# Mutating a minibinder against a RadC-like JAB domain-containing protein

Our target is a RadC-like JAB domain-containing protein from unclassified Candidatus Epulonipiscium.

Target sequence: MEKKIVMALNSADKKIFFEPQFDDMPSGLKEELKAGIIKLTDQVKGIIVVSFNENGNLIIEHQDAFPDEINVDYVINEFLNSKTQLLKSLKIWYLIYKTKEGKLAREALLKPNRPVR

Starting binder: RRRRRRRRYEFDDDNDEELRRLLRRLRGARTEEELFRFFRLFVRVLFGDDLDDDADVDRRARFFARMFYRDFFAAQ

In silico complex, binder last:
């Protein structure tokens, strides 16, 4: 409920879903995220769902009928540890563009000075 | 239809309150260079004590400062 899905992949049929409300993600960040998640689905089987929580922290959920849970834990945690720079950049972007606090900050920048009215 | 064996993994660096406080300071920046200094603070909070490479901090801060500046100040 507090999370927003950003993309989903099924490794079996290679279907990729990317949420349209996140199409405004900067293309460099978006391409690096997609490439990383696609590579992840080459290492584990099943369905991977990528979400942001309300604070811009990335969540990866994995579903499979017969997962090798130790290998899946290792592979996904290695992805998170090896992609910290990407994930932190996405968090900054999310906080600015996808939260109420970010919207207020952007609106304040559009008003160059407080007019005396 | 088969949604057996679901596992959840979360990126979390426990700095959300400080980042939201920094967002409130953003309202004072007017130039790309001021945005760069602001985003350097943001990146420092997020990438934190474990980063030794100021060049990567600066590169990320300039990326956001340039993006943000273009969005709000230099619409040509």
């Amino acid at each position: 409920m507090e999370k927003k899905i950003v993309m989903a992949l099924n490794s079996a049929d290679k279907k990729i879903f990317f949420e349209p409300q996140f199409d405004d993600m900067p293309s460099g960040l978006k391409e690096e995220l997609k490439a990383g998640i696609i590579k992840l689905t080459d290492q584990v089987k099943g369905i991977i769902v990528v979400s942001f929580n309300e604070n811009g922290n990335l969540i990866i959920e994995h579903q499979d009928a017969f997962p090798d849970e130790i290998n899946v834990d290792y592979v996904i945690n290695e992805f998170l540890n090896s992609k910290t720079q990407l994930l932190k950049s996405l968090k900054i972007w999310y906080l600015i563009y996808k939260t109420k606090e970010g919207k207020l900050a952007r609106e304040a920048l559009l008003k160059p000075n407080r007019p005396v009215r | 239809r088969r949604r057996r064996r679901r596992r959840r993994y979360e990126f979390d660096d426990d700095n959300d309150e400080e980042l939201r406080r920094l967002l409130r300071r953003l309202r004072g920046a007017r130039t790309e260079e001021e945005l760069f200094r602001f985003f350097r603070l943001f990146v420092r909070v997020l990438f934190g004590d474990d980063l030794d490479d100021d060049a990567d901090v600066d590169r990320r801060a300039r990326f956001f400062a340039r993006m943000f500046y273009r969005d709000f100040f230099a619409a040509q």

Every structure and every verdict on binding here comes from computation rather than experiment.

## R60K

Here's my read on R60K: probably no real difference in predicted affinity. In the binder's third helix, Arg60 hydrogen-bonds to target Gln85 and rests against it, while lysine only grazes it. That bond appears dispensable, and we keep the starting binder as the parent sequence.

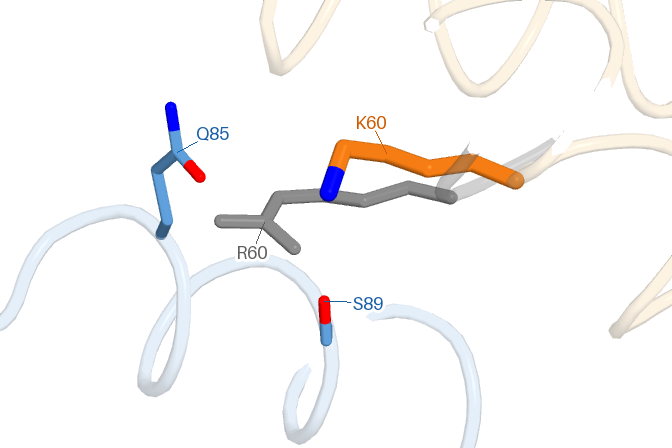
R60K near target Gln85 and Ser89, with the old side chain gray, the new one orange and target residues blue. Only one of the repeated predictions is pictured each time, with dashes for its possible hydrogen bonds; the discussion ignores those that don't recur across predictions.

## Y9I

The predicted affinity class for Y9I is unaltered. On the binder's strand, isoleucine gives up tyrosine's hydrogen bond to target Asp73, keeps the backbone pairing with Ile60, and adds contact with Asn77 and Leu80. The extra packing may offset the lost bond.

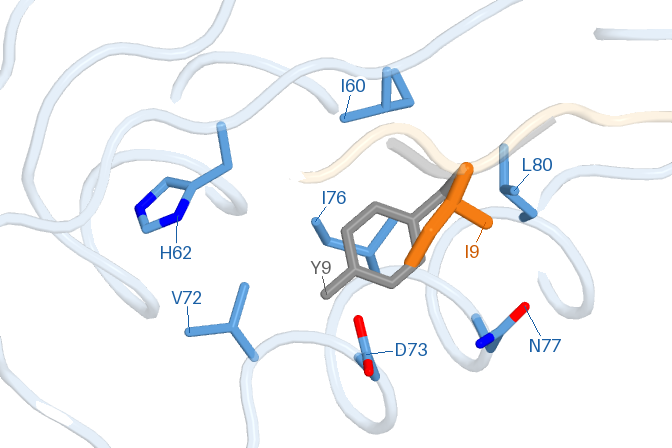
Y9I beside target Ile60, Asp73, Ile76, Asn77 and Leu80.

## Y9Q+D16S+L46Y+D71S

Once Y9Q+D16S+L46Y+D71S is introduced, we expect a weaker binder. In the parent sequence, binder Tyr9, Asp16 and Asp71 hydrogen-bond to target Asp73, Asn55 and Tyr97, respectively, and binder Leu46 lies against a target helix. This design cannot be placed reliably on the target, so I can't trace the loss to any contact.

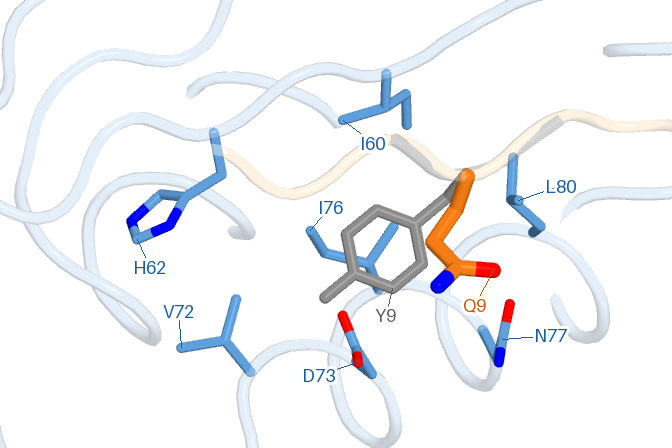
Y9Q with target Ile60, Asp73 and Ile76.

## F11I+F42P

Binding is modelled for F11I+F42P, which neither helps nor hurts. In the loop after the binder's strand, Ile11 keeps target Leu87 and gains Leu80, but loses Thr84, Lys88 and the backbone bond to Leu58. In the binder's second helix, Pro42 largely lets go of target Ile92. The contacts don't explain why this is tolerated.

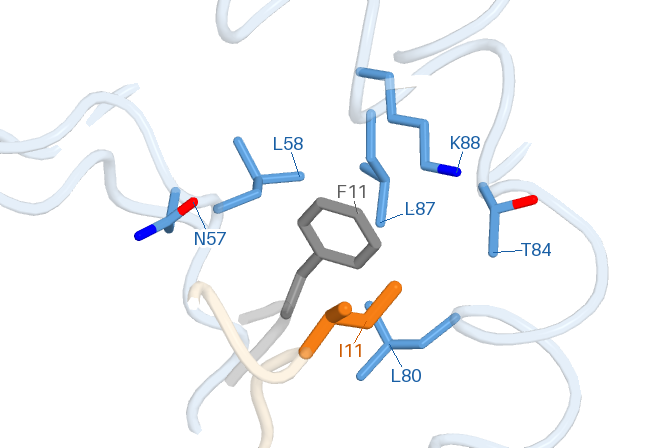
F11I among target Leu58, Leu80, Thr84, Leu87 and Lys88.

## R30S

When you put R30S into the binder, predicted affinity for the target holds. Binder Arg30 sits in a loop and only brushes target Pro112 and Asn113, and serine makes no lasting contact. There seems to be little to lose here.

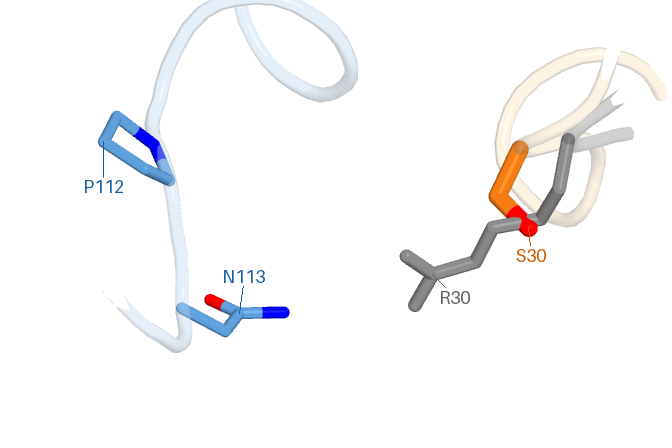
R30S near target Pro112 and Asn113.

## R6Q+L19K+L46R+F68I

Here's my read on R6Q+L19K+L46R+F68I: probably a loss in predicted affinity. Binder Arg46 gives up leucine's packing and brings a positive charge close to target Lys91, while binder Ile68 loses target Arg106 and Leu109. Binder Gln6 and Lys19 gain hydrogen bonds to target Glu61 and Asn55, but binder Asp16 loses its own to Asn55. Charge repulsion is a plausible cause, though this design doesn't isolate it.

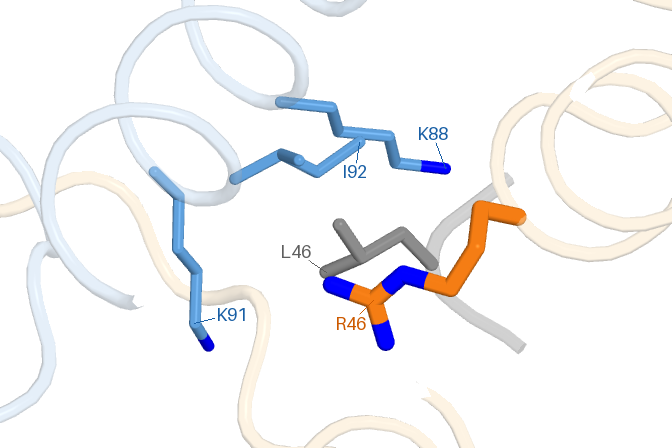
L46R beside target Lys88, Lys91 and Ile92.

## R8H+L46M

For R8H+L46M, computed affinity comes out unaltered. On the binder's strand, His8 keeps target Ile59 but loses Glu61. Binder Met46 reproduces leucine's contacts with target Lys88, Lys91 and Ile92, suggesting that another flexible, nonpolar side chain can do the same job.

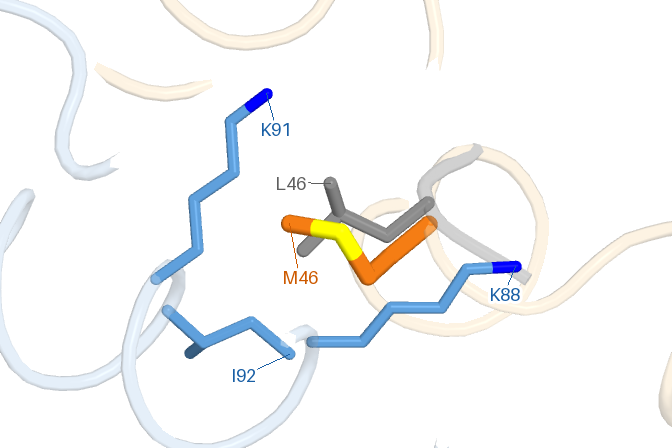
L46M beside target Lys88, Lys91 and Ile92.

## F47A+F64W

Once F47A+F64W is introduced, the binder is predicted to bind more tightly. In its third helix, Trp64 keeps phenylalanine's contacts with target Ser89 and Ile92 and also reaches Trp93. In its second, Ala47 gives up packing against target Gln85 and Lys88 but makes a backbone hydrogen bond to Lys88.

The larger ring may cover this hydrophobic patch better, although either mutation could be responsible. Both enter the parent sequence.

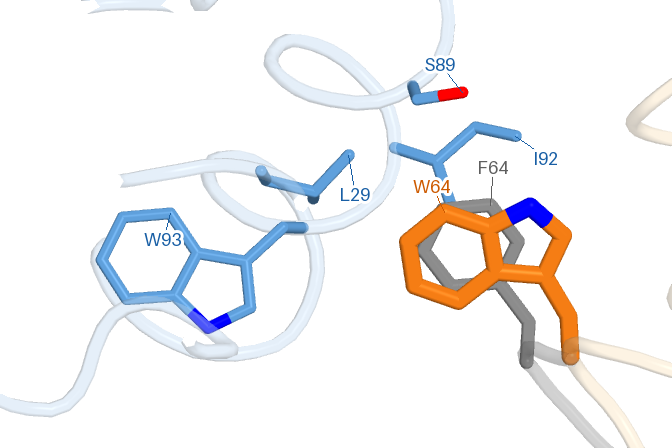
F64W with target Leu29, Ser89, Ile92 and Trp93.

## D16N+R27A+A47M+F68V

We evaluate D16N+R27A+A47M+F68V, and it helps predicted binding. In the binder's first helix, Asn16 trades a salt bridge with target Lys91 for a hydrogen bond and loses its bonds to Asn55 and Asn57. Binder Ala27 settles against target Ala105, where arginine made little contact. Binder Met47 restores packing against target Gln85 and Lys88, while binder Val68 sheds most of phenylalanine's contacts.

With gains and losses mixed, I can't credit any one mutation. All four are carried forward.

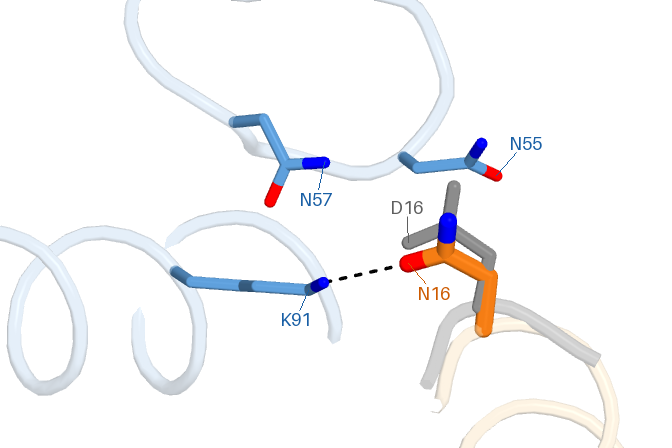
D16N near target Asn55, Asn57 and Lys91.

## R5F+L26E

When you put R5F+L26E into the binder, modelled affinity holds. On the binder's strand, Phe5 keeps the backbone pairing with target Asp64 and the contact with Pro67, but loses the salt bridge to Glu69. In its first helix, Glu26 leaves target Ala105. A new salt bridge from binder Arg24 to target Glu101 may compensate. The parent sequence stays.

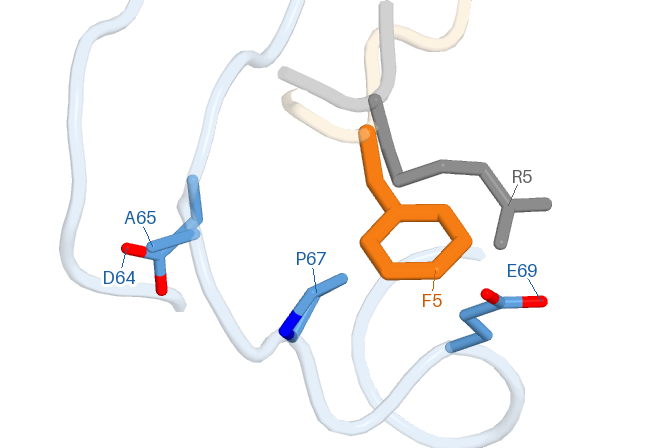
R5F with target Asp64, Pro67 and Glu69.

## R20Q+R30L+F39Q+R60H

My read on R20Q+R30L+F39Q+R60H is probably a large loss in predicted affinity. In the parent sequence, binder Arg20 bonds to target Glu54, Asn55 and Glu101, and binder Phe39 leans on target Ile96. Glutamine lacks both the charge of one and the ring of the other, which could matter. Without a trustworthy model of this complex, that remains a guess.

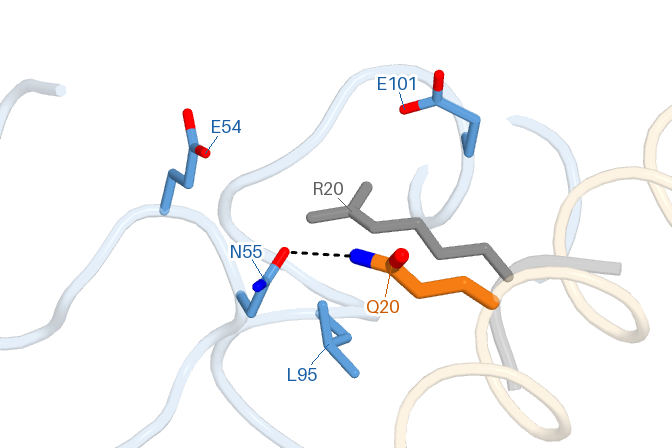
R20Q with target Glu54, Asn55, Leu95 and Glu101.

## R20H

The expected affinity class for R20H is unaltered. In the binder's first helix, histidine loses arginine's bond to the backbone of target Glu54 and its salt bridge to Glu101, yet hydrogen-bonds to both Asn55 and Glu101. Binder Arg24 takes up the salt bridge, so arginine at position 20 seems replaceable. We keep the parent sequence.

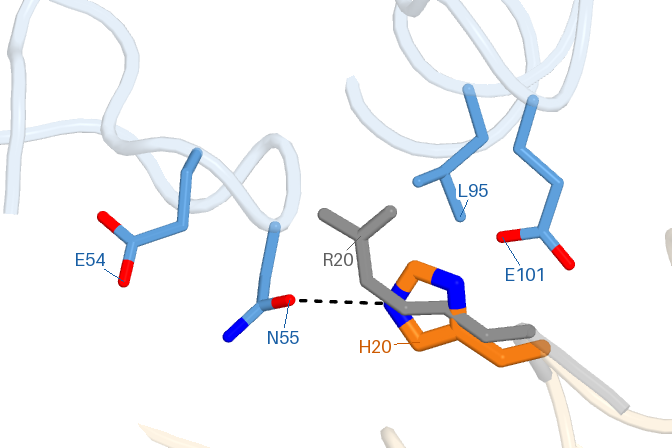
R20H with target Glu54, Asn55, Leu95 and Glu101.

## L46V

Once L46V is introduced, we get a tighter binder in the prediction. Valine still touches target Lys88 and Ile92, and the backbone bond to Lys88 now comes from binder Met47. Nearby, binder Asp50 gains a hydrogen bond to target Thr84 and contact with Gln85. I infer that the shorter nonpolar side chain lets the helix end and adjoining loop sit better. Val46 joins the parent sequence.

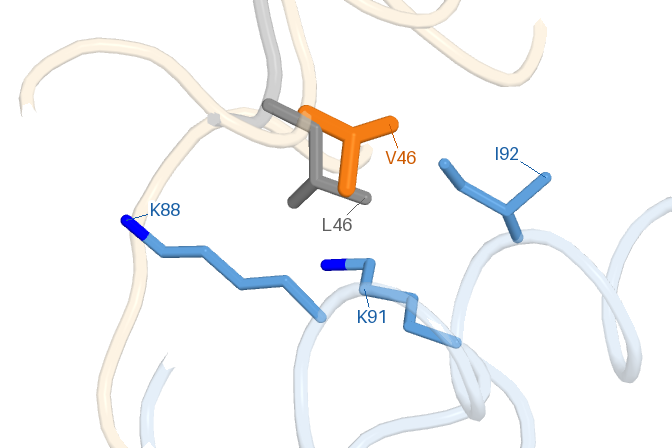
L46V beside target Lys88, Lys91 and Ile92.

## L35R

Binding is computed for L35R, and the mutation helps. Leu35, in the binder's second helix, has no consistent target contact. Arginine hydrogen-bonds to the backbone of target Ala108 and lies against Ala108 and Lys111. Its reach and polar tip apparently outweigh the nearby positive charge of Lys111. We carry it forward.

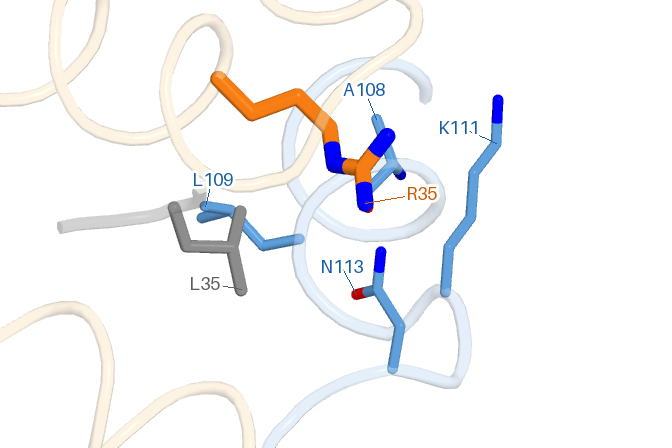
L35R near target Ala108, Leu109, Lys111 and Asn113, with the old binder laid onto the new pose.

## L26F

When you put L26F into the binder, predicted affinity falls sharply. Leucine touches target Ala105 and Leu109, whereas phenylalanine keeps only Ala105. Binder Leu23, Glu32 and Arg35 also lose contact with target Ala105, Asn113 and Lys111, respectively. Since glutamate is tolerated here in an earlier design, I suspect the bulky ring disturbs its neighbours. The parent sequence keeps leucine.

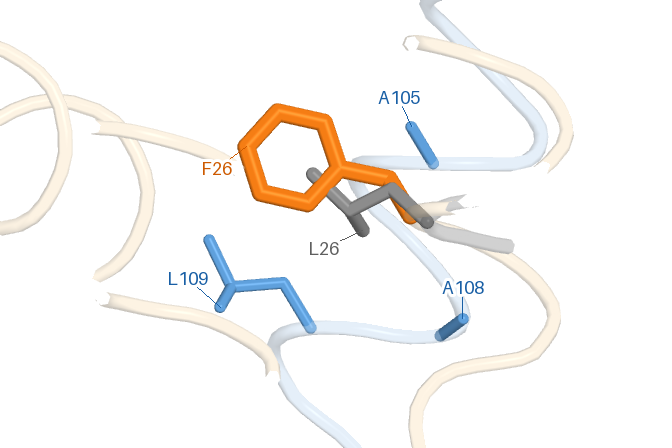
L26F beside target Ala105, Ala108 and Leu109.

## E10S+R35L+V46L+V68K

Here's my read on E10S+R35L+V46L+V68K: probably a large loss in predicted affinity. This design reverses two individually favorable mutations. It also replaces binder Glu10, which hydrogen-bonds to target Asn53, and puts lysine where binder Val68 meets target Arg106 and Leu110. Any of these could contribute, but no dependable bound structure emerges to tell us.

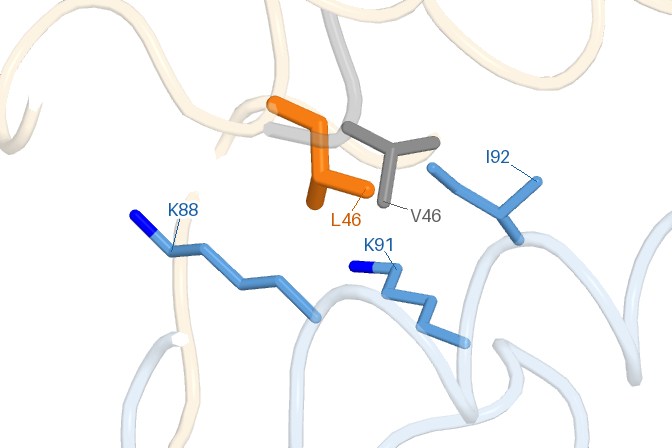
V46L with target Lys88, Lys91 and Ile92.

## What this target wants from a binder

The best design carries D16N+R27A+L35R+L46V+F47M+F64W+F68V and is predicted to bind far better than the start, with a confidently modelled interface.

Final sequence: RRRRRRRRYEFDDDNNEELRRLLRRLAGARTEEERFRFFRLFVRVVMGDDLDDDADVDRRARFWARMVYRDFFAAQ

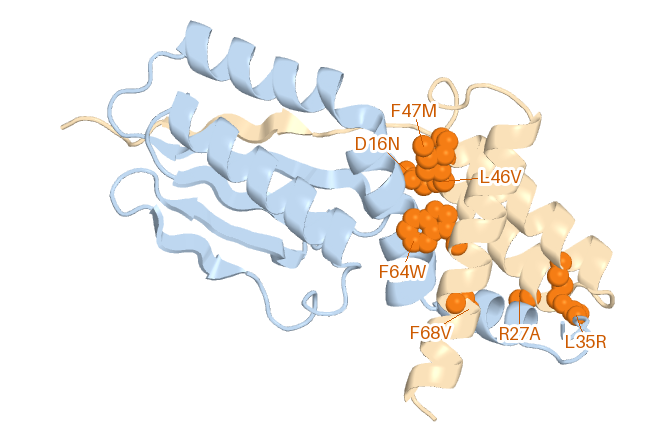
The final complex, with the target pale blue, the binder pale orange and side chains that differ from the start as orange spheres.

The predictions favor a binder whose positions 5, 7, 9 and 11 pair through the backbone with target Asp64, His62, Ile60 and Leu58. Several side chains along this stretch can vary. Binder positions 16 and 20 suit polar groups that can reach target Asn55, Lys91 and Glu101.

Across the target's helical surface, from Gln85 to Ile96, they favor hydrophobic side chains on the binder: a compact valine at 46, accompanied by Phe39, Phe42, Met47 and Trp64. Near target Ala105 to Lys111, they favor leucine at binder position 26 and a long hydrogen-bond donor, arginine, at 35. Of the adopted mutations, only L46V and L35R show a predicted gain on their own.

The clearest thing to avoid is phenylalanine at binder position 26. Arginine or tyrosine at 46, glutamine at 39 and lysine at 68 also deserve caution, although the predictions disfavor them only in combination with other mutations.